The target was the thioredoxin-like protein YusE from Bacillus subtilis: MKELQEHELDHIEDDVYLLYLYTPFCGTCQLASKMLTVVKEMLPDVAFYQNNVNYSPTFAKAYQIESVPCFLLFKGGKMVERGYAFHSVSYLYELIKQKSSSASHL

The starting binder was an antibody Fv: VH: QVQLVQSGAEVKKPGASVKVSCKASGYTFTDYEINWVRQAPGQGLEWMGEISPNDGYTYYDEKFQGRVTMTRDTSISTAYMELSRLRSDDTAVYYCARPDDPDLISFAYWGQGTTVTVSS VL: DIQMTQSPSFLSASVGDRVTITCRASQSIKIFLAWYQQKPEKAPKRLIYKASTLDSGVPSRFSGSGSGTEFTLTISSLQPEDFATYYCQQVIKLPRTFGQGTKLEIK

A model of the two together, with the target as the first chain:
């Protein structure tokens, strides 16, 4: 996943993207990152980015990020999903697939 | 070295329940899902469901929904599969399995299997 | 649910033969398919994941190919230890589903 800095987070031009928020010393963040790397391969139409939230305090406050690991899913410039639970690759795949495509159906 | 060691064979009557254990060693138990797969005599493999050992989150195949319960005890690195209201067509070998890092989904490691026989 | 159909269900071949087993998915699974080998009285063993990636320690005579809905497992020169039942499994969606199996018998 491509690393973005805080000043880049409001310039993402992809229609559908996921932003993965982490810190380097978060024990569960390594597994979450591995899971999302597999999901990225499963969903090539969704752009995947990551950000070290320690260096994004303005963003974290604005979006009320409560803990890491966290993902935010955006479609058409609006957040359509937020998740703190990284149960499995299968769970994440189904959730992200559903939320990235369901608004386009309706 | 990764090992999944299952509990021993069980003989049950119709209507009873069975609880199969799968003790993991050689890795961080909470890093990988435990999957349960069964195989009736002379038949193919049938996926039953999965459990995330980290938080206990489960997904069951609809065929088993309402009869299967998957749990874990992280203090002893052990997953459990309980099947209730047993009937003769539940006679099978029950396997636990887990993925590995390359794809995190397909099953790199398997337990030895637990034979469950359901007969009157 | 995604149905996985293997063919043939039974195959008899001689040592040294090239053997091909096919697996068809009822909808696209992209490359998210695994192949397993199971010998009598033993747990399955993964041979291939992501359709074509050979698992560690698996002999190079095994290969996988395909994407989308049609997949192939090939054994380039059959050995006596290759008699077994082979299963494909899709791993893109829940519930996970296996093919019905292909029993390979050595003449």
């Amino acid at each position: 996943m491509k690393e973005l800095q805080e000043h880049e987070l409001d310039h993402i031009e992809d229609d559908v993207y996921l932003l993965y928020l982490y810190t380097p010393f978060c024990g569960t963040c390594q597994l979450a990152s591995k899971m999302l790397t597999v999901v990225k391969e499963m969903l090539p139409d969704v752009a995947f980015y990551q950000n070290n939230v320690n260096y994004s305090p303005t963003f974290a406050k604005a979006y009320q990020i409560e803990s890491v690991p966290c993902f935010l899913l955006f479609k058409g410039g609006k957040m359509v999903e937020r998740g703190y639970a990284f149960h499995s690759v299968s769970y994440l795949y189904e959730l992200i697939k559903q939320k990235s495509s369901s608004a386009s159906h309706l | 070295q990764v090992q999944l060691v299952q509990s021993g064979a069980e003989v049950k009557k119709p209507g009873a329940s069975v609880k199969v254990s799968c003790k993991a060693s050689g890795y961080t138990f909470t890093d990988y899902e435990i999957n349960w797969v069964r195989q009736a005599p002379g038949q193919g493999l049938e996926w039953m469901g999965e459990i995330s050992p980290n938080d206990g989150y489960t997904y069951y195949d609809e065929k088993f929904q309402g009869r299967v319960t998957m749990t874990r005890d992280t203090s002893i690195s052990t997953a459990y599969m309980e099947l209730s209201r047993l009937r003769s067509d539940d006679t099978a070998v029950y396997y636990c399995a887990r993925p590995d890092d390359p794809d995190l989904i397909s099953f790199a490691y398997w337990g030895q299997g637990t034979t469950v026989t359901v007969s009157s | 649910d995604i149905q996985m159909t293997q063919s043939p269900s039974f195959l008899s071949a001689s040592v040294g033969d090239r053997v091909t087993i096919t697996c068809r998915a009822s909808q696209s699974i992209k490359i998210f398919l695994a192949w397993y080998q199971q010998k009598p009285e033993k747990a399955p063993k993964r041979l291939i994941y992501k359709a074509s990636t050979l698992d560690s320690g698996v002999p190079s005579r095994f290969s996988g190919s395909g994407s989308g809905t049609e997949f192939t497992l090939t054994i380039s020169s059959l050995q006596p230890e290759d008699f077994a039942t082979y299963y494909c499994q899709q791993v893109i969606k829940l519930p996970r589903t296996f093919g019905q199996g292909t029993k390979l018998e050595i003449k």

The site comprised a helical stretch from Leu31 to Met42, a loop bearing His87 and Ser88, and a second helical stretch from Val89 to Glu94. Binder residues carry the prefix H: (heavy) or L: (light) and are numbered sequentially along each chain; unprefixed residues belong to the target. All structures and binding effects, however plausible, were computed and not measured. Each mutant was compared with the reference, the best design up to that point.

H:E50T and H:L104A replaced a glutamate hydrogen-bonded to Ser88 and a leucine lying against Lys34, Met35, Val38 and Val89. Predicted binding was judged worse than that of the reference. Neither new residue held a steady contact, probably because both were too short.

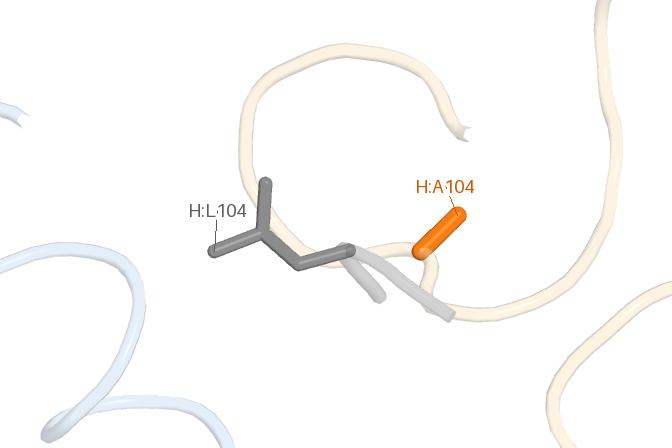
H:L104A, with the old binder overlaid on the new pose, has no target residue near enough to draw (in close-ups, old side chains are gray, new ones orange and target residues blue). These views use one predicted model apiece and draw its polar contacts as dashes; some don't hold up in repeat predictions, and the text doesn't count them.

H:T30L, H:E33Q and L:K50F altered residues that grazed Leu31, rested on Ser88 and formed a salt bridge with Glu41, respectively. This binder was predicted to roughly match the reference and was not kept. The salt bridge disappeared, suggesting that it was dispensable.

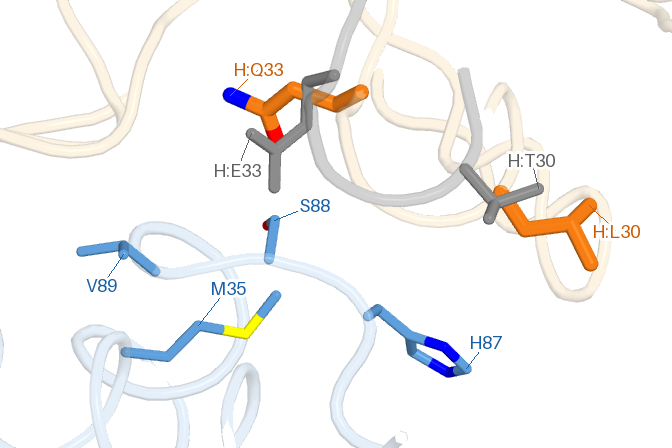
H:E33Q and H:T30L are shown with Met35, His87, Ser88 and Val89.

H:T30F, H:D55Q, L:F32K and L:R96G changed, in order, a marginal Leu31 contact, a hydrogen bond to His87, packing against Glu41 and Met42, and a hydrogen bond to Ser90. Modelled binding was greatly diminished. No reliable pose emerged, so the cause remained unclear, although a charge beside the hydrophobic Met42 could have been costly.

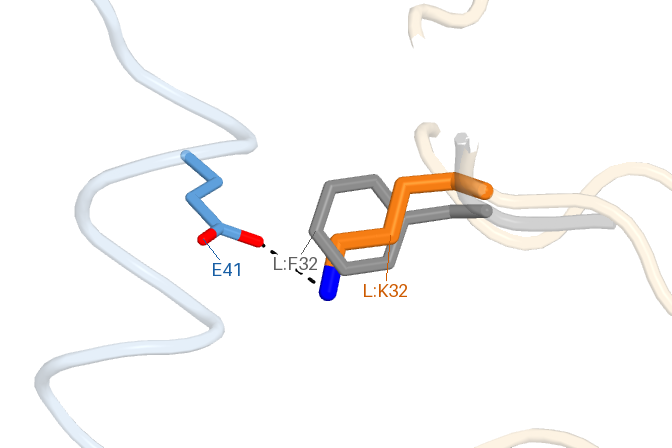
L:F32K is shown with Glu41, the old binder overlaid on the new pose.

The next mutant combined H:E33H, L:I31K, L:F32H and L:K93R. H:Glu33 had touched Ser88 and L:Phe32 both Glu41 and Met42, while L:Ile31 lacked a partner and L:Lys93 lay near the like-charged Lys97. Computed binding was worse. H:His33 bonded to the His87 backbone and L:Arg93 to Tyr93, but L:His32 kept only Met42. H:Glu50 and H:Ser52 also lost their hydrogen bonds to the target loop, which may have outweighed the gains.

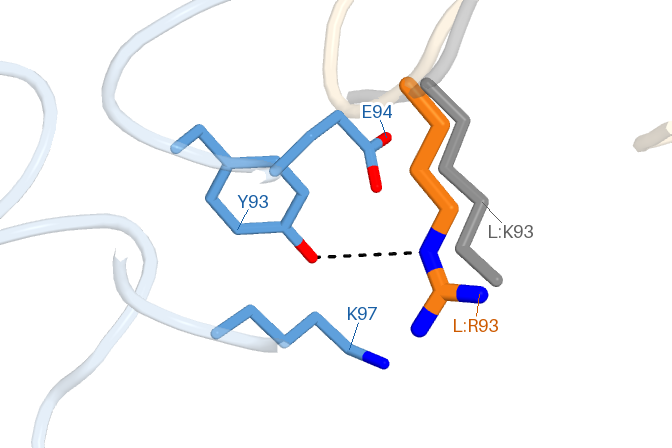
L:K93R is shown with Tyr93, Glu94 and Lys97.

H:D55S and L:K50R replaced partners of His87 and Glu41, and L:I31Y a residue with no steady contact. The binder performed about like the reference in the prediction and was set aside. Serine kept the hydrogen bond and arginine the salt bridge, so conserved chemistry plausibly explained the tie.

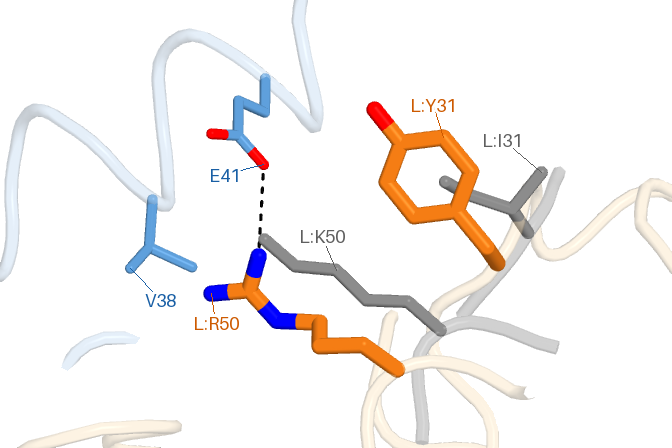
L:K50R and L:I31Y are shown with Val38 and Glu41.

H:T30L, H:E33W, H:D55E and H:Y57E altered the threonine near Leu31 and three residues that together contacted His87, Ser88 and Tyr91. Predicted binding was diminished. The pose shifted: H:Trp33 and H:Glu57 engaged His87, while hydrogen bonds from H:Glu50, H:Ser52 and L:Lys30 were lost. The original arrangement may not have accommodated these side chains.

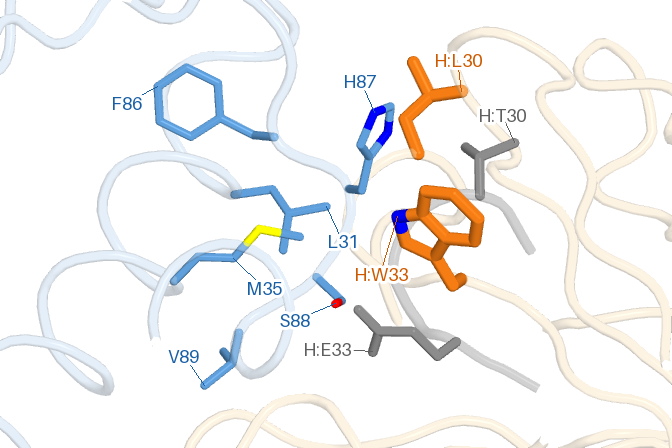
H:E33W and H:T30L are shown with Leu31, Met35 and Phe86 through Val89.

H:L104V and H:I105S shortened both CDR-H3 residues touching Val89, and L:K30Y replaced a lysine bonded to the Met42 backbone. Modelled binding was judged far worse. No pose could be trusted, but reduced hydrophobic bulk in CDR-H3 was a plausible cause.

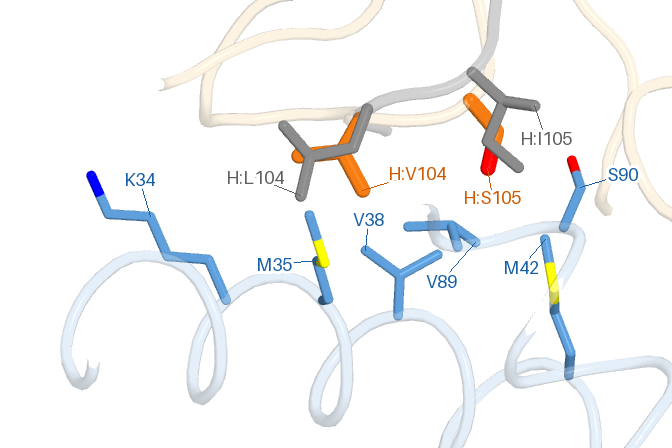
H:L104V and H:I105S are shown with Lys34, Met35, Val38, Met42, Val89 and Ser90.

L:K30Q alone replaced the lysine bonded to the Met42 backbone. This binder was predicted to outbind the reference and took its place. Glutamine made the same hydrogen bond, so the contacts did not explain the gain; a neutral donor may have been cheaper to remove from water.

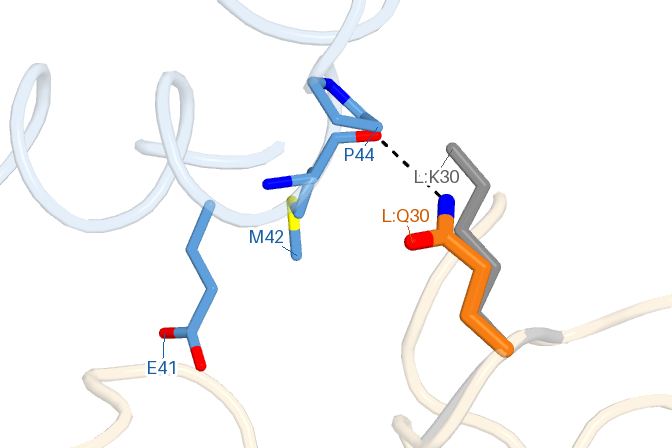
L:K30Q is shown with Glu41, Met42 and Pro44.

H:T30W, H:D55S and L:R96H changed the marginal Leu31 contact and the hydrogen-bond partners of His87 and Ser90. Computed binding was essentially preserved, and the reference stood. H:Ser55 and L:His96 maintained the bonds and H:Trp30 found no partner, consistent with little net change.

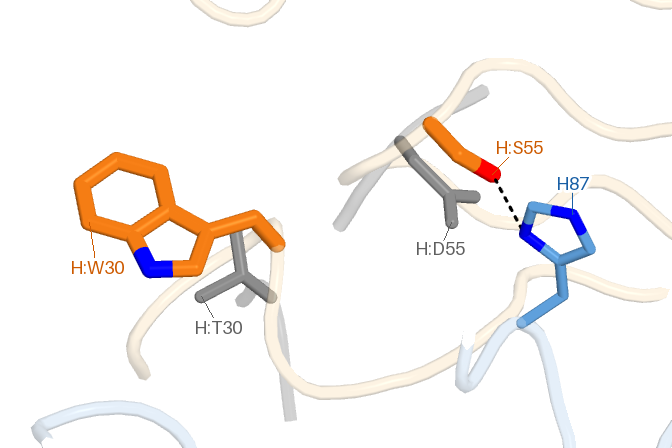
H:D55S and H:T30W are shown with His87.

H:D31M and H:E50Y replaced residues that now only grazed the target, at Leu31 and at Ser88 and Ser90, while H:D55L and L:L94Y replaced firmer partners of His87 and Ser90. Predicted binding was judged worse. Both tyrosines bonded to Ser88 and the methionine reached Thr28 and Leu31. However, H:Leu55 could not hydrogen-bond to His87 and H:Leu104 left Val38, losses that perhaps outweighed the additions.

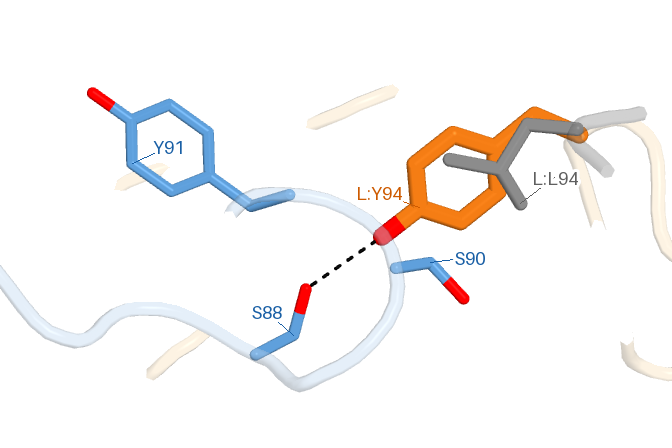
L:L94Y is shown with Ser88, Ser90 and Tyr91.

H:E50H, H:Y57L, H:P102M and L:Q30M came next. The glutamate had grazed Ser88 and Ser90, the tyrosine had covered His87 and Tyr91, the proline had no partner, and the glutamine had bonded to Met42. The binder was predicted to underperform the reference. H:Leu57 only brushed Tyr91, and L:Met30 lay against Met42 and Pro44 without a hydrogen bond. Loss of the aromatic cover may have contributed.

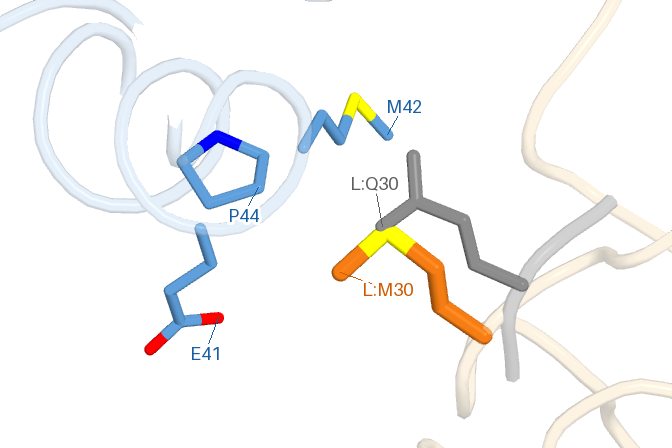
L:Q30M is shown with Glu41, Met42 and Pro44.

H:L104W enlarged the residue touching Lys34, Val38 and Val89, and L:Q30N shortened the one bonded to Met42. Modelled binding was diminished. Tryptophan added Leu31, but L:Asn30 held no contact, H:Asp101 lost its Lys34 salt bridge and H:Ile105 left Val89. The large ring may have displaced its neighbours.

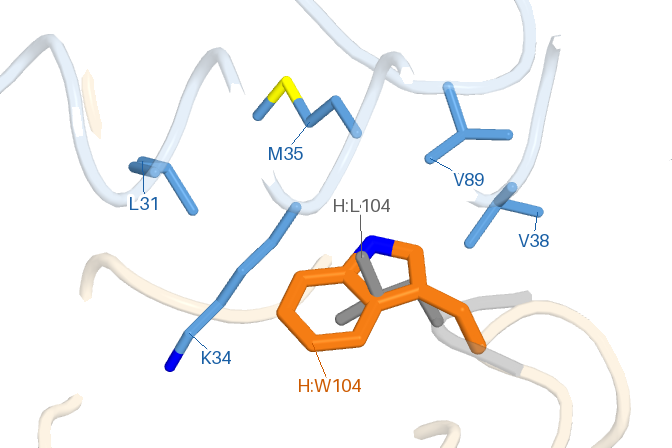
H:L104W is shown with Leu31, Lys34, Met35, Val38 and Val89.

H:D101Q and L:K93H replaced the salt-bridge partner of Lys34 and a lysine grazing Glu94. Predicted binding was judged slightly better, and both mutations were carried forward. H:Gln101 hydrogen-bonded to Lys34 and L:His93 settled against Tyr93. Added packing or less positive charge near Lys97 could have helped, though neither mutation was tested alone.

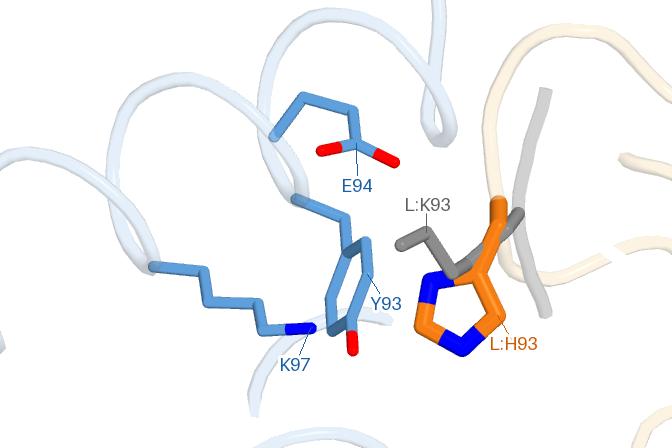
L:K93H is shown with Tyr93, Glu94 and Lys97.

H:S52D, L:Q30N and L:L94R altered a serine against His87, the glutamine bonded to Met42, and a leucine against Ser90 and Glu94. This binder was expected to outbind the reference and replaced it. H:Asp52 took over a His87 hydrogen bond from H:Asp55, while L:Asn30 merely brushed Glu41. L:Arg94 kept the leucine's contacts, reached Tyr91 and formed a salt bridge with Glu94. Its long, charged side chain was a likely, but not isolated, source of the gain.

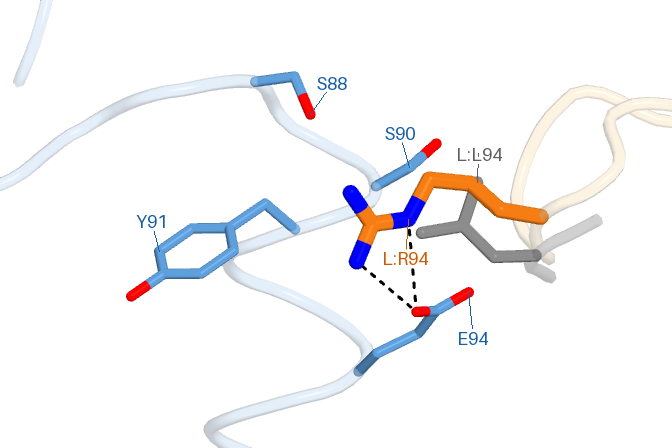
L:L94R is shown with Ser88, Ser90, Tyr91 and Glu94.

The reversion H:D52S, at His87, accompanied L:I92L, L:H93R and L:R96K. L:Ile92 had contacted Met42, Ser90 and Tyr93, L:His93 had touched Tyr93, and L:Arg96 had only grazed Ser88 and Ser90. Computed binding was slightly enhanced, and the mutant became the reference. L:Leu92 kept Met42 and Tyr93, and L:Arg93 lay against Glu94. L:Lys96 bonded to Ser90, and both H:Ser52 and H:Asp55 to His87, which may have narrowly offset two lost backbone bonds to Ser90.

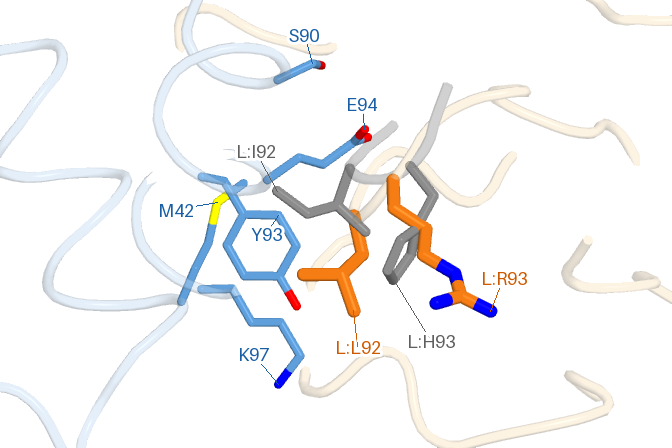
L:I92L and L:H93R are shown with Met42, Ser90, Tyr93, Glu94 and Lys97.

H:Q101D, H:I105L and L:R94N changed partners of Lys34, Val89 and Glu94, respectively. Predicted binding was judged about equivalent, and the reference was retained. L:Asn94 gave up the Glu94 salt bridge, whereas H:Asp101 restored the one with Lys34 and H:Leu105 added Val38 and Met42. These effects may have cancelled.

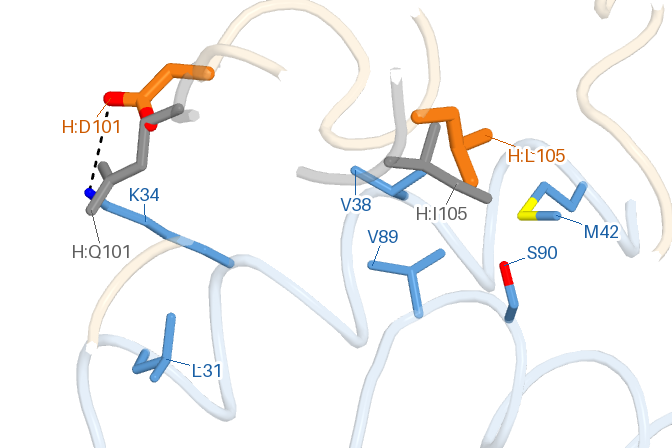
H:I105L and H:Q101D are shown with Leu31, Lys34, Val38, Met42, Val89 and Ser90.

The best design differed from the start by H:D101Q, L:K30N, L:I92L, L:K93R, L:L94R and L:R96K. Its interface was modelled with confidence, and its predicted binding was far better than that of the starting Fv: VH: QVQLVQSGAEVKKPGASVKVSCKASGYTFTDYEINWVRQAPGQGLEWMGEISPNDGYTYYDEKFQGRVTMTRDTSISTAYMELSRLRSDDTAVYYCARPDQPDLISFAYWGQGTTVTVSS VL: DIQMTQSPSFLSASVGDRVTITCRASQSINIFLAWYQQKPEKAPKRLIYKASTLDSGVPSRFSGSGSGTEFTLTISSLQPEDFATYYCQQVLRRPKTFGQGTKLEIK

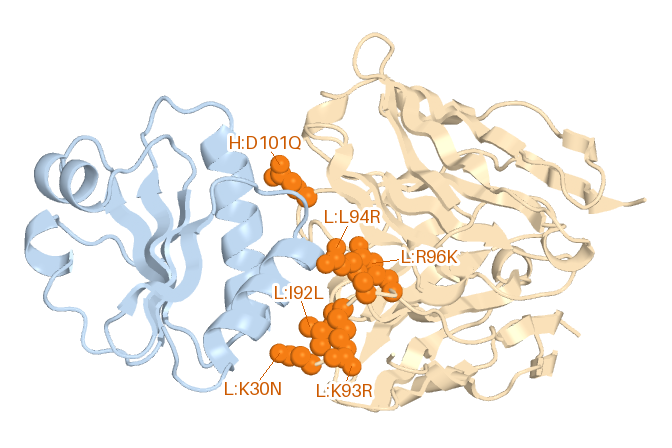
The final complex is shown with the target pale blue, the binder pale orange and the mutated side chains as orange spheres.

Overall, the predictions favored a hydrophobic centre ringed by polar contacts, although most positions were changed only in combination. The centre needed medium-sized aliphatic residues: H:Leu104 against the Leu31 to Val38 stretch, and isoleucine or leucine at H:105 against Val89. Aromatic side chains flanked it, H:Tyr57 on His87 and Tyr91 and L:Phe32 on Glu41 and Met42. Among polar contacts, the models favored H:Glu50 at Ser88, small hydrogen-bonding residues at H:52 and H:55 for His87, glutamine or aspartate at H:101 for Lys34, and a donor at L:96 for Ser90. Arginine at L:94 appeared to suit Glu94, and glutamine for lysine at L:30 gave the only isolated gain, although its hydrogen bond was absent from the best design.

The predictions disfavored every mutant that shrank or enlarged H:Leu104, replaced H:Glu50, H:Tyr57 or L:Phe32, or put a ring at H:33. New contacts from bulkier side chains were not enough when they came at the expense of existing ones.